Scientist: The target is a hemerythrin-like domain-containing protein from Oceanospirillales.

Target sequence: MTVVSELHQDHVNLSKLLEILEKKVEKLKHDGEPNFSLMADVIGYIANYAEHHHHPREDKMYAFFKGRDAELDKVMADCEVAHQELKGIGGDLLEVIDGILHDAVLPMDEFIARLESFVFNEKAHLDFEEGHIFPKLIAVASDKDWAELAISLPAEADPLFGEKQAEEYKELYKALMQDMNA

Starting minibinder: SSRLRRIFDHFLELLENYVENGYINGFLDGLLEYMEEVSKSDNPEDREIVKEYREKVAEIVEKLKKKREEAAQ

A model of the two together, with the target as the first chain:
Amino acid sequence: MTVVSELHQDHVNLSKLLEILEKKVEKLKHDGEPNFSLMADVIGYIANYAEHHHHPREDKMYAFFKGRDAELDKVMADCEVAHQELKGIGGDLLEVIDGILHDAVLPMDEFIARLESFVFNEKAHLDFEEGHIFPKLIAVASDKDWAELAISLPAEADPLFGEKQAEEYKELYKALMQDMNA
Amino acid sequence: SSRLRRIFDHFLELLENYVENGYINGFLDGLLEYMEEVSKSDNPEDREIVKEYREKVAEIVEKLKKKREEAAQ
């Protein structure tokens, strides 16, 4: 499996989590009371995984392909900037939901708007990479390029959905499975 | 060429994973754009390969449309 196929699988997994958050937004809008502790854990996982695992690997792949095509270079550079912007959006949202969990007073409309913005921006970023970058990488890359990338960016097991689930995420996974079955 | 077939097979692998997982549409648009570029190739073998893979893509897209119609019900 190539690095781009592994990063694509990350996008699938992240999209599943973002859909869960979208459903919680709809519950909030209709005066429901979603599990805020679960939402905080999901938001934290998405933001942490993106900042510390997914985006650094994408940025290294983009650096590897820099100079192959001028249009591709431009969109890859735009994505590297977007990664920093998403880090800020995620960090701000984490502060807000931490306040909710610790009984801070916050207008629910403001929280809903921030959560919708987080979900929208994360999904738009994933969609942009899948539409404007990954296809161009597949088209320009040789088998040798993918082999070299596999050495410098070896495959890593998904810490939440993978066979060897990380210990710190076992409780989150259980909560997600219970929530999806309810 | 065998290289072009490997490129398209790589695209189809990702596209099918998208369909099975309820996916982001941007990748399909990127694939269709690439196929349009290859269809203008001076190499007739490339143009024939694109025709073959358009049929495969159409089958995958039809599966996606059916899944979305069922989910909307």

All structures and outcomes here come from computation, not from experiment.

The first variant makes binder changes F11Y, N17R and Y34V. On the target, F11 rests against P135 and I138, N17 hydrogen-bonds to H8 and Q9, and Y34 touches A139. Does this raise, lower or preserve binding?

Colleague: It lowers predicted binding sharply, so the start remains the working design. No reliable bound arrangement emerges, and the responsible change can't be singled out.

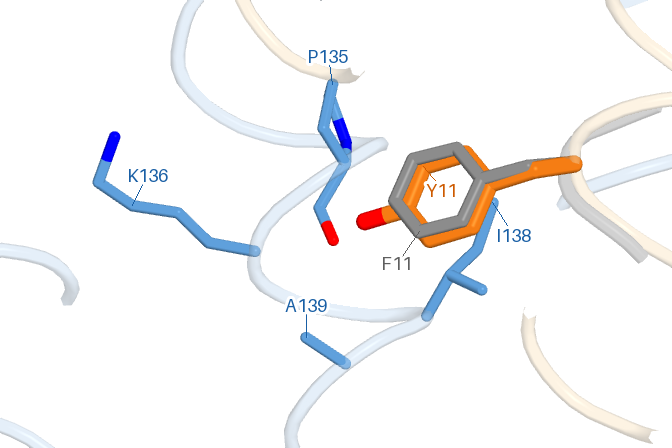
Binder F11Y, overlaid on the earlier pose near target P135, I138 and A139, with the old side chain gray, the new one orange and target residues blue. Only one of the repeated predictions is pictured each time, with dashes for its possible hydrogen bonds; the text goes by what most predictions agree on, which may be fewer bonds.

Scientist: Binder I7 sits against target I138 and A139, while binder Y18 touches target H8 and hydrogen-bonds to E130. Do I7M and Y18R cost us any binding?

Colleague: Yes, a large loss is predicted, with no dependable placement of the binder. Both new side chains are flexible and may fill their sites less snugly.

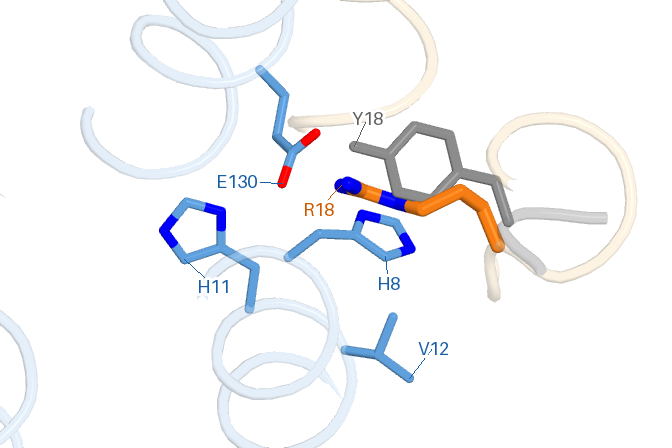
Binder Y18R, overlaid on the earlier pose near target H8, H11, V12 and E130.

Scientist: What is your best estimate for R6D, I7V and Y34Q? Binder R6 forms a salt bridge with target D143, and the other two both touch target A139.

Colleague: Binding weakens greatly, by this estimate. The new contacts are uncertain, but aspartate would face the negative D143, plausibly turning attraction into repulsion.

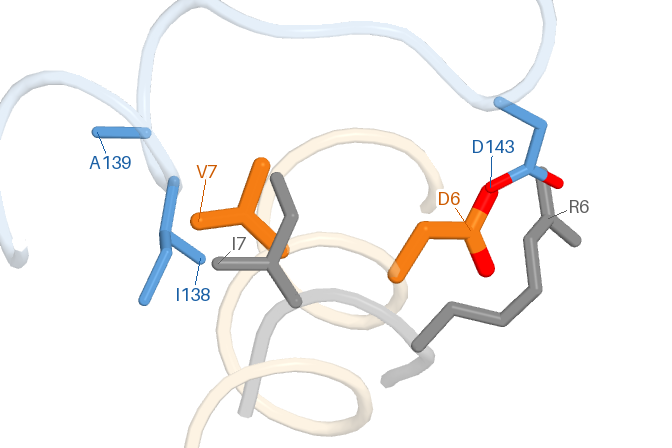
Binder I7V and R6D with target I138, A139 and D143.

Scientist: Binder R3 grazes target A139 through S142, binder N25 grazes target D127, and binder F27 lies against target E130, P135 and I138. Suppose I say R3F, N25R and F27Y would impair recognition. True?

Colleague: True, severely so in the prediction, which finds no convincing complex. Each change adds a ring, length or a hydroxyl, so crowding is one possibility.

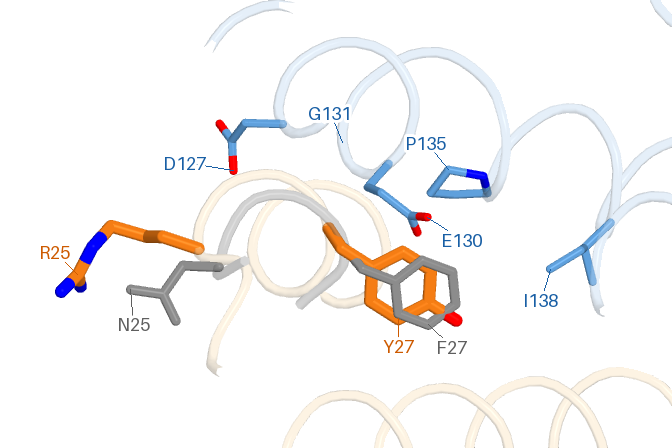
Binder F27Y and N25R, overlaid on the earlier pose near target D127, E130, P135 and I138.

Scientist: Is binding lower or higher after R3E, R6Y and F27W? These replace the arginines beside target A139 and D143, and the ring on target P135.

Colleague: Much lower, as modelled, and the binder's position is unresolved. Tyrosine cannot keep the salt bridge, and tryptophan may be too bulky for its site.

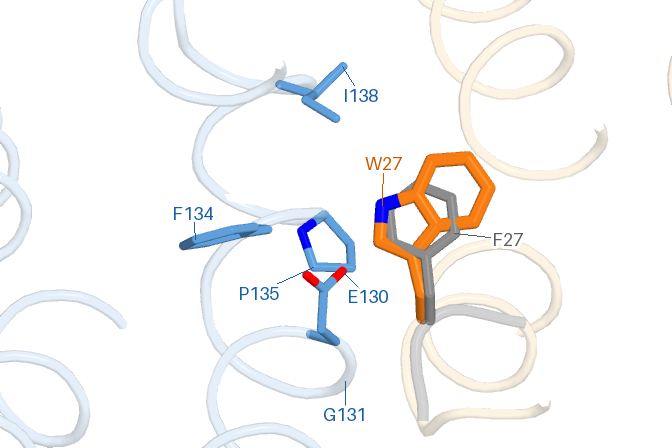
Binder F27W, overlaid on the earlier pose near target E130, F134, P135 and I138.

Scientist: Y18E replaces the tyrosine touching target H8 and E130, and N25S the loop residue brushing target D127. Tell me whether the pair raises, lowers or preserves binding.

Colleague: It raises predicted binding greatly, and both changes enter the working design. Binder E18 still touches target H8, and binder S25 settles against target E130. Smaller side chains may let this region seat better, but the contacts don't really explain the gain. E18 puts a like charge near E130, binder H10 loses its hydrogen bond to target T2 and its contact with W146, and binder N17 stops leaning on target H8.

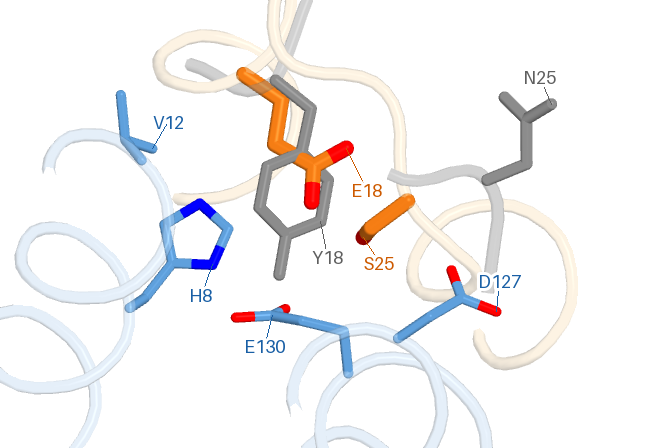
Binder Y18E and N25S with target H8, V12, D127 and E130.

Scientist: From that design, do F11Y and E36D cost anything? Binder F11 covers target P135 and I138, while binder E36 has no lasting target contact.

Colleague: Yes, much of the predicted binding is lost. Yet binder Y11 keeps both contacts and hydrogen-bonds to the backbone of target P135, while binder Y23 trades contact with target H11 for a hydrogen bond to D127. Binder D36 stays out of the interface, so F11Y is the likelier cause, though it isn't isolated. Taking a hydroxyl out of water may cost more than its new bond repays.

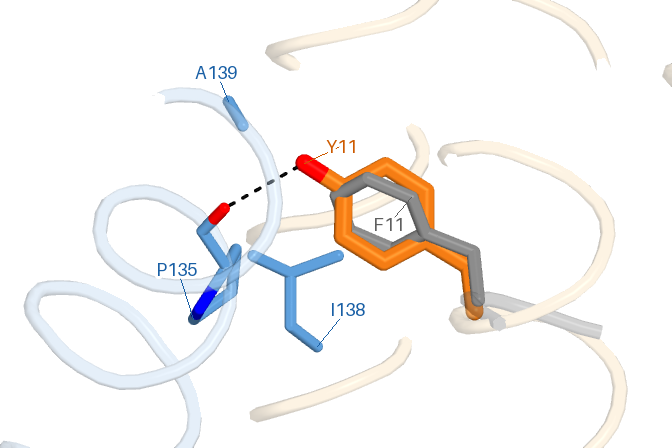
Binder F11Y with target P135, I138 and A139.

Scientist: How would you estimate R6P, H10F and F27A? In the working design, R6 pairs with target D143, H10 touches target M1, and F27 covers target E130, P135 and I138.

Colleague: I expect far weaker binding, as no trustworthy complex is predicted. Proline removes the charge and may disrupt the first helix, while alanine probably leaves a nonpolar patch uncovered.

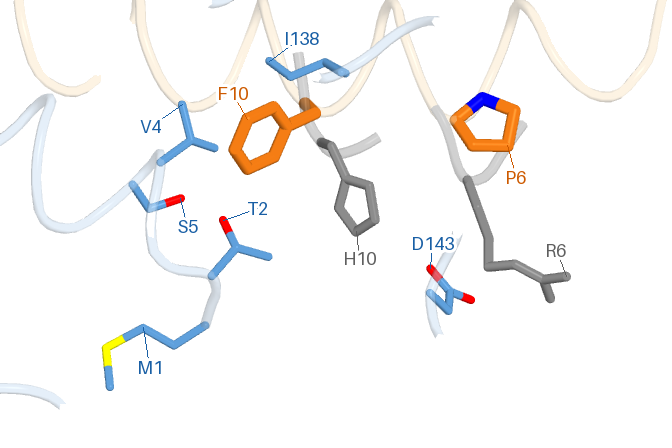
Binder H10F and R6P with target M1, T2, I138 and D143.

Scientist: Binder E13 skims target M1 and S5. Binder L14 sits on target S5 and H8, with a backbone hydrogen bond to H8, and binder F27 meets target P135. Is it true that E13S, L14N and F27Y would impair recognition?

Colleague: True, predicted recognition suffers badly, and the docking is uncertain. Making both L14 and F27 more polar may spoil their close fit.

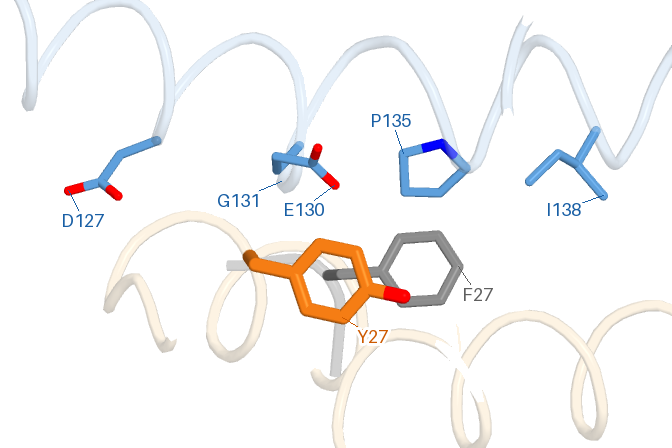
Binder F27Y with target D127, E130, P135 and I138.

Scientist: Binder Y23 reaches from the loop to target H8, H11, V12, S15 and E130. Is binding lower or higher with Y23L, plus F11Y at the contact with target P135?

Colleague: Far lower, by prediction, with no clear binding geometry. Leucine probably cannot span the surface that the ring covers, and the suspect hydroxyl at position 11 is present too.

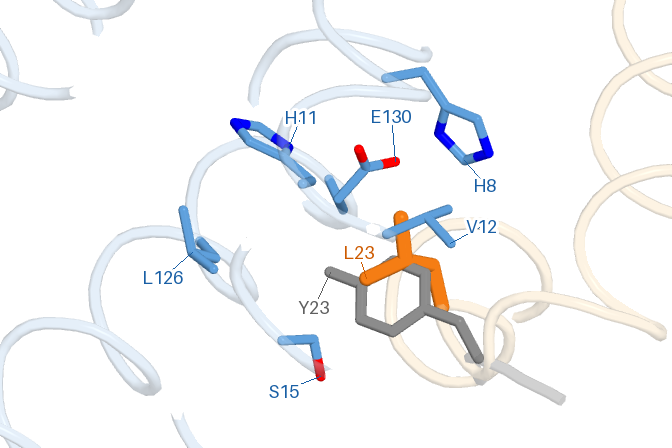
Binder Y23L, overlaid on the earlier pose near target H8, H11, V12, S15 and E130.

Scientist: Binder R3 now hydrogen-bonds to the backbone of target A139, R6 pairs with target D143, and S25 touches target E130. Do R3K, R6E and S25F raise, lower or preserve binding?

Colleague: They lower computed binding steeply, leaving no contacts to trust. As with R6D, an acid facing D143 may be repelled, and phenylalanine may not fit where serine does.

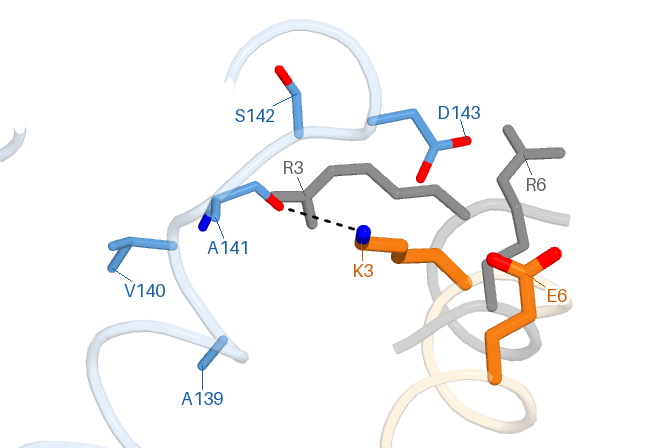
Binder R3K and R6E with target A139 through D143.

Scientist: Is there a cost to F11W and E18F? The old ring lies on target P135 and I138, and the glutamate on target H8, close to E130.

Colleague: Yes, a heavy predicted cost, and the binder finds no definite position. Removing the like charge isn't enough to carry this pair, perhaps because either larger side chain crowds the interface.

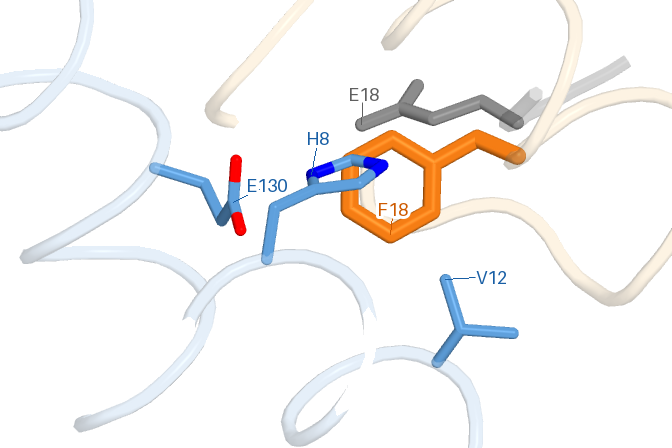
Binder E18F with target H8, V12 and E130.

Scientist: Your best estimate for H10W and F11V, which replace the histidine on target M1 and the ring on target P135 and I138?

Colleague: Binding weakens a great deal, by this estimate. Without a credible complex I can only infer that valine may fall short of the patch, or that tryptophan is too large next door.

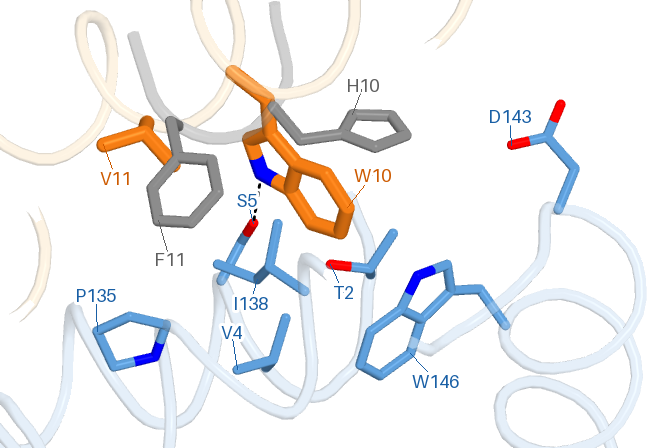
Binder H10W and F11V with target T2, P135, I138 and W146.

Scientist: Binder F11 touches target P135, L14 touches target S5 and H8, and N17 hydrogen-bonds to target Q9. F11Y, L14R and N17I would impair recognition: true?

Colleague: True, the predicted damage is large, and the bound arrangement is unclear. Isoleucine's side chain cannot hydrogen-bond to Q9, and arginine at position 14 may bury a charge where leucine fits.

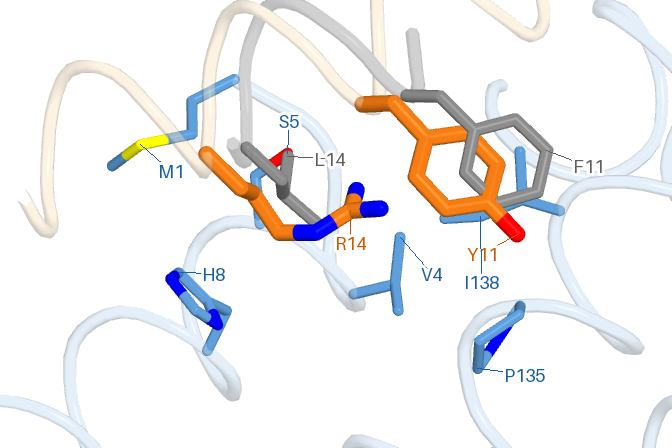
Binder L14R and F11Y with target S5, H8, P135 and I138.

Scientist: Binder G22 has no consistent target contact. Is binding lower or higher with G22E alongside F11Y and Y23L, which alter the rings on target P135 and around target V12?

Colleague: Much lower in the prediction, though here the contacts are readable. Binder Y11 again bonds to the backbone of target P135, and binder E22 finds no steady partner. Binder L23 keeps only target V12 and S15, losing H8, H11 and E130. That smaller footprint may contribute, and regained contacts from binder H10 to target T2 and binder N17 to target H8 don't compensate.

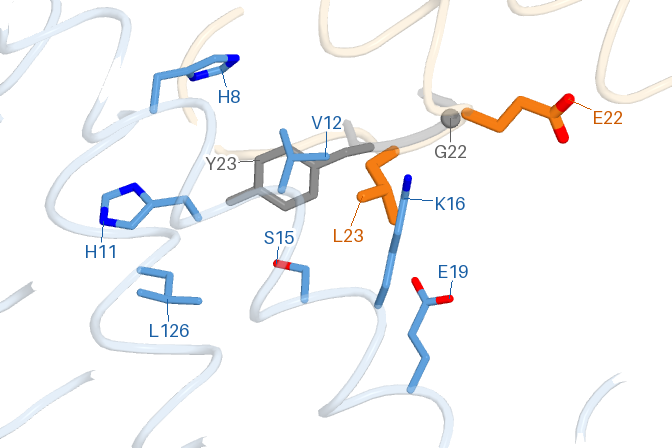
Binder Y23L and G22E with target H8, H11, V12, S15 and K16.

Scientist: Do L14S, Y23F and Y34W raise, lower or preserve binding? The leucine meets target S5 and H8, the loop tyrosine lies around target V12, and the other tyrosine rests on target A139.

Colleague: They lower modelled binding drastically, with no settled docking. Serine probably gives up leucine's packing, although either ring change could also matter.

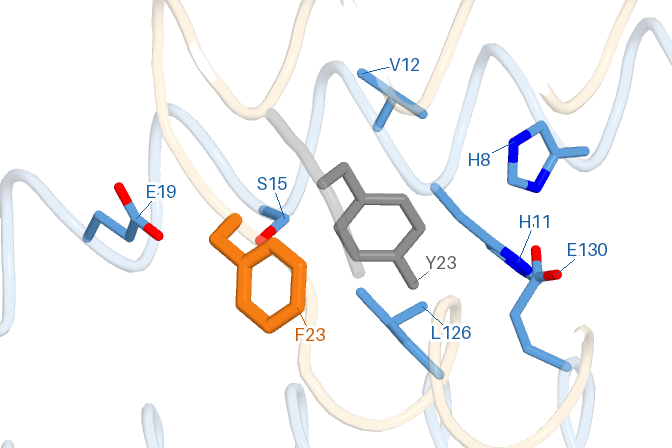
Binder Y23F with target H8, H11, V12, S15 and E130.

Scientist: Binder E13 lightly touches target M1 and S5, the backbone of G26 hydrogen-bonds to target D127, and Y34 meets target A139. Do E13N, G26T and Y34R cost us binding?

Colleague: Yes, the expected loss is large, and the new contacts can't be assigned. Threonine may block the close approach that glycine allows, and arginine may suit the nonpolar A139 poorly.

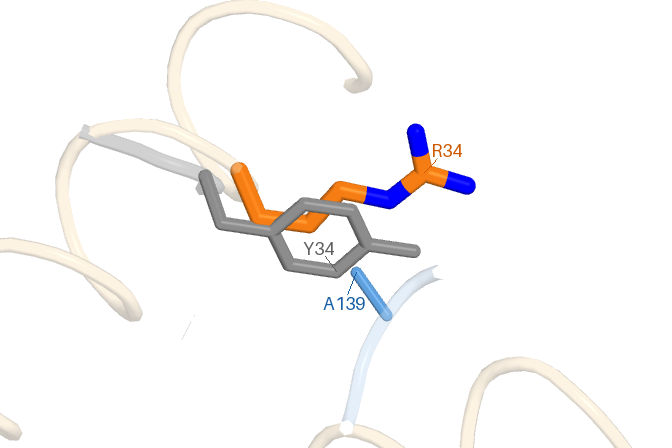
Binder Y34R, overlaid on the earlier pose near target A139.

Scientist: Could you estimate I7V, E13L and N17R? In the working design, I7 touches target A139, E13 skims target M1 and S5, and N17 hydrogen-bonds to target Q9.

Colleague: Binding strengthens, by this estimate, and this becomes the working design. Binder R17 hydrogen-bonds to target S5, including its backbone, and to H8 and Q9, while lying along H8, Q9 and V12. Binder V7 meets target I138, and binder L13 only brushes target S5. Binder H10 regains target T2 and W146, and binder E18 gains a hydrogen bond to target H8 as binder L14 loses its backbone one.

Arginine's reach along the target helix is a plausible reason, but no variant isolates it. N17R and I7V each appear earlier in much poorer variants, so the accompanying residues evidently matter.

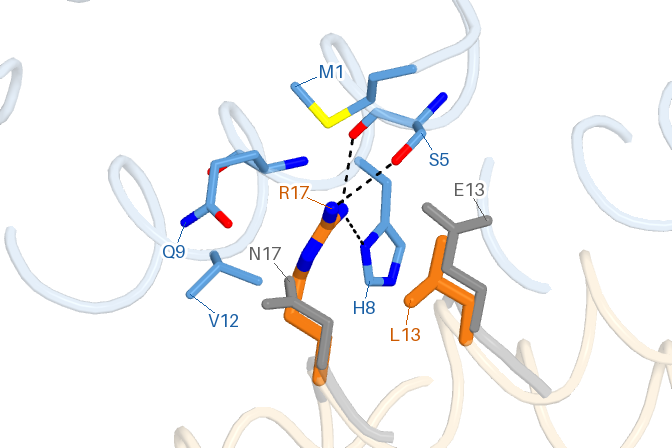
Binder N17R and E13L with target M1, S5, H8, Q9 and V12.

Scientist: Which design is best overall?

Colleague: That one, which carries I7V, E13L, N17R, Y18E and N25S. It is predicted to bind far better than the start, with a confidently modelled interface.

Final sequence: SSRLRRVFDHFLLLLEREVENGYISGFLDGLLEYMEEVSKSDNPEDREIVKEYREKVAEIVEKLKKKREEAAQ

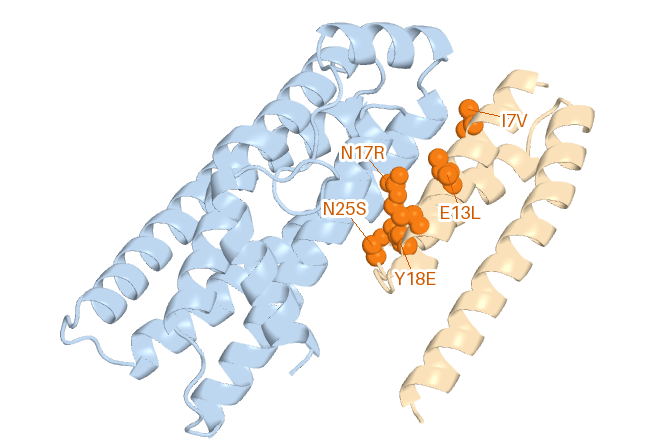
The whole final complex, with the target pale blue, the binder pale orange and side chains that differ from the start as orange spheres.

Scientist: So what does this target want from a binder?

Colleague: The predictions favor nonpolar cover for target P135, I138 and A139, supplied by binder F11 and F27 with V7 and Y34. Beside that patch they favor binder arginines, R6 to pair with target D143 and R3 to reach the target backbone, with binder H10 against target T2 and W146.

Along the target helix from S5 to K16, they favor binder L14 for packing, R17, E18 and N21 for hydrogen bonds, and the broad ring of Y23. Near target D127 and E130, they favor small binder residues, S25 and G26.

Because the changes come in groups, the warnings are inferences. The predictions argue against an acid at binder position 6, a polar residue at 14, bulk at 25 or 26, and replacing the rings at 11, 23, 27 or 34. They also suggest that an added hydrogen bond, like that of binder Y11, is no assurance of a better design.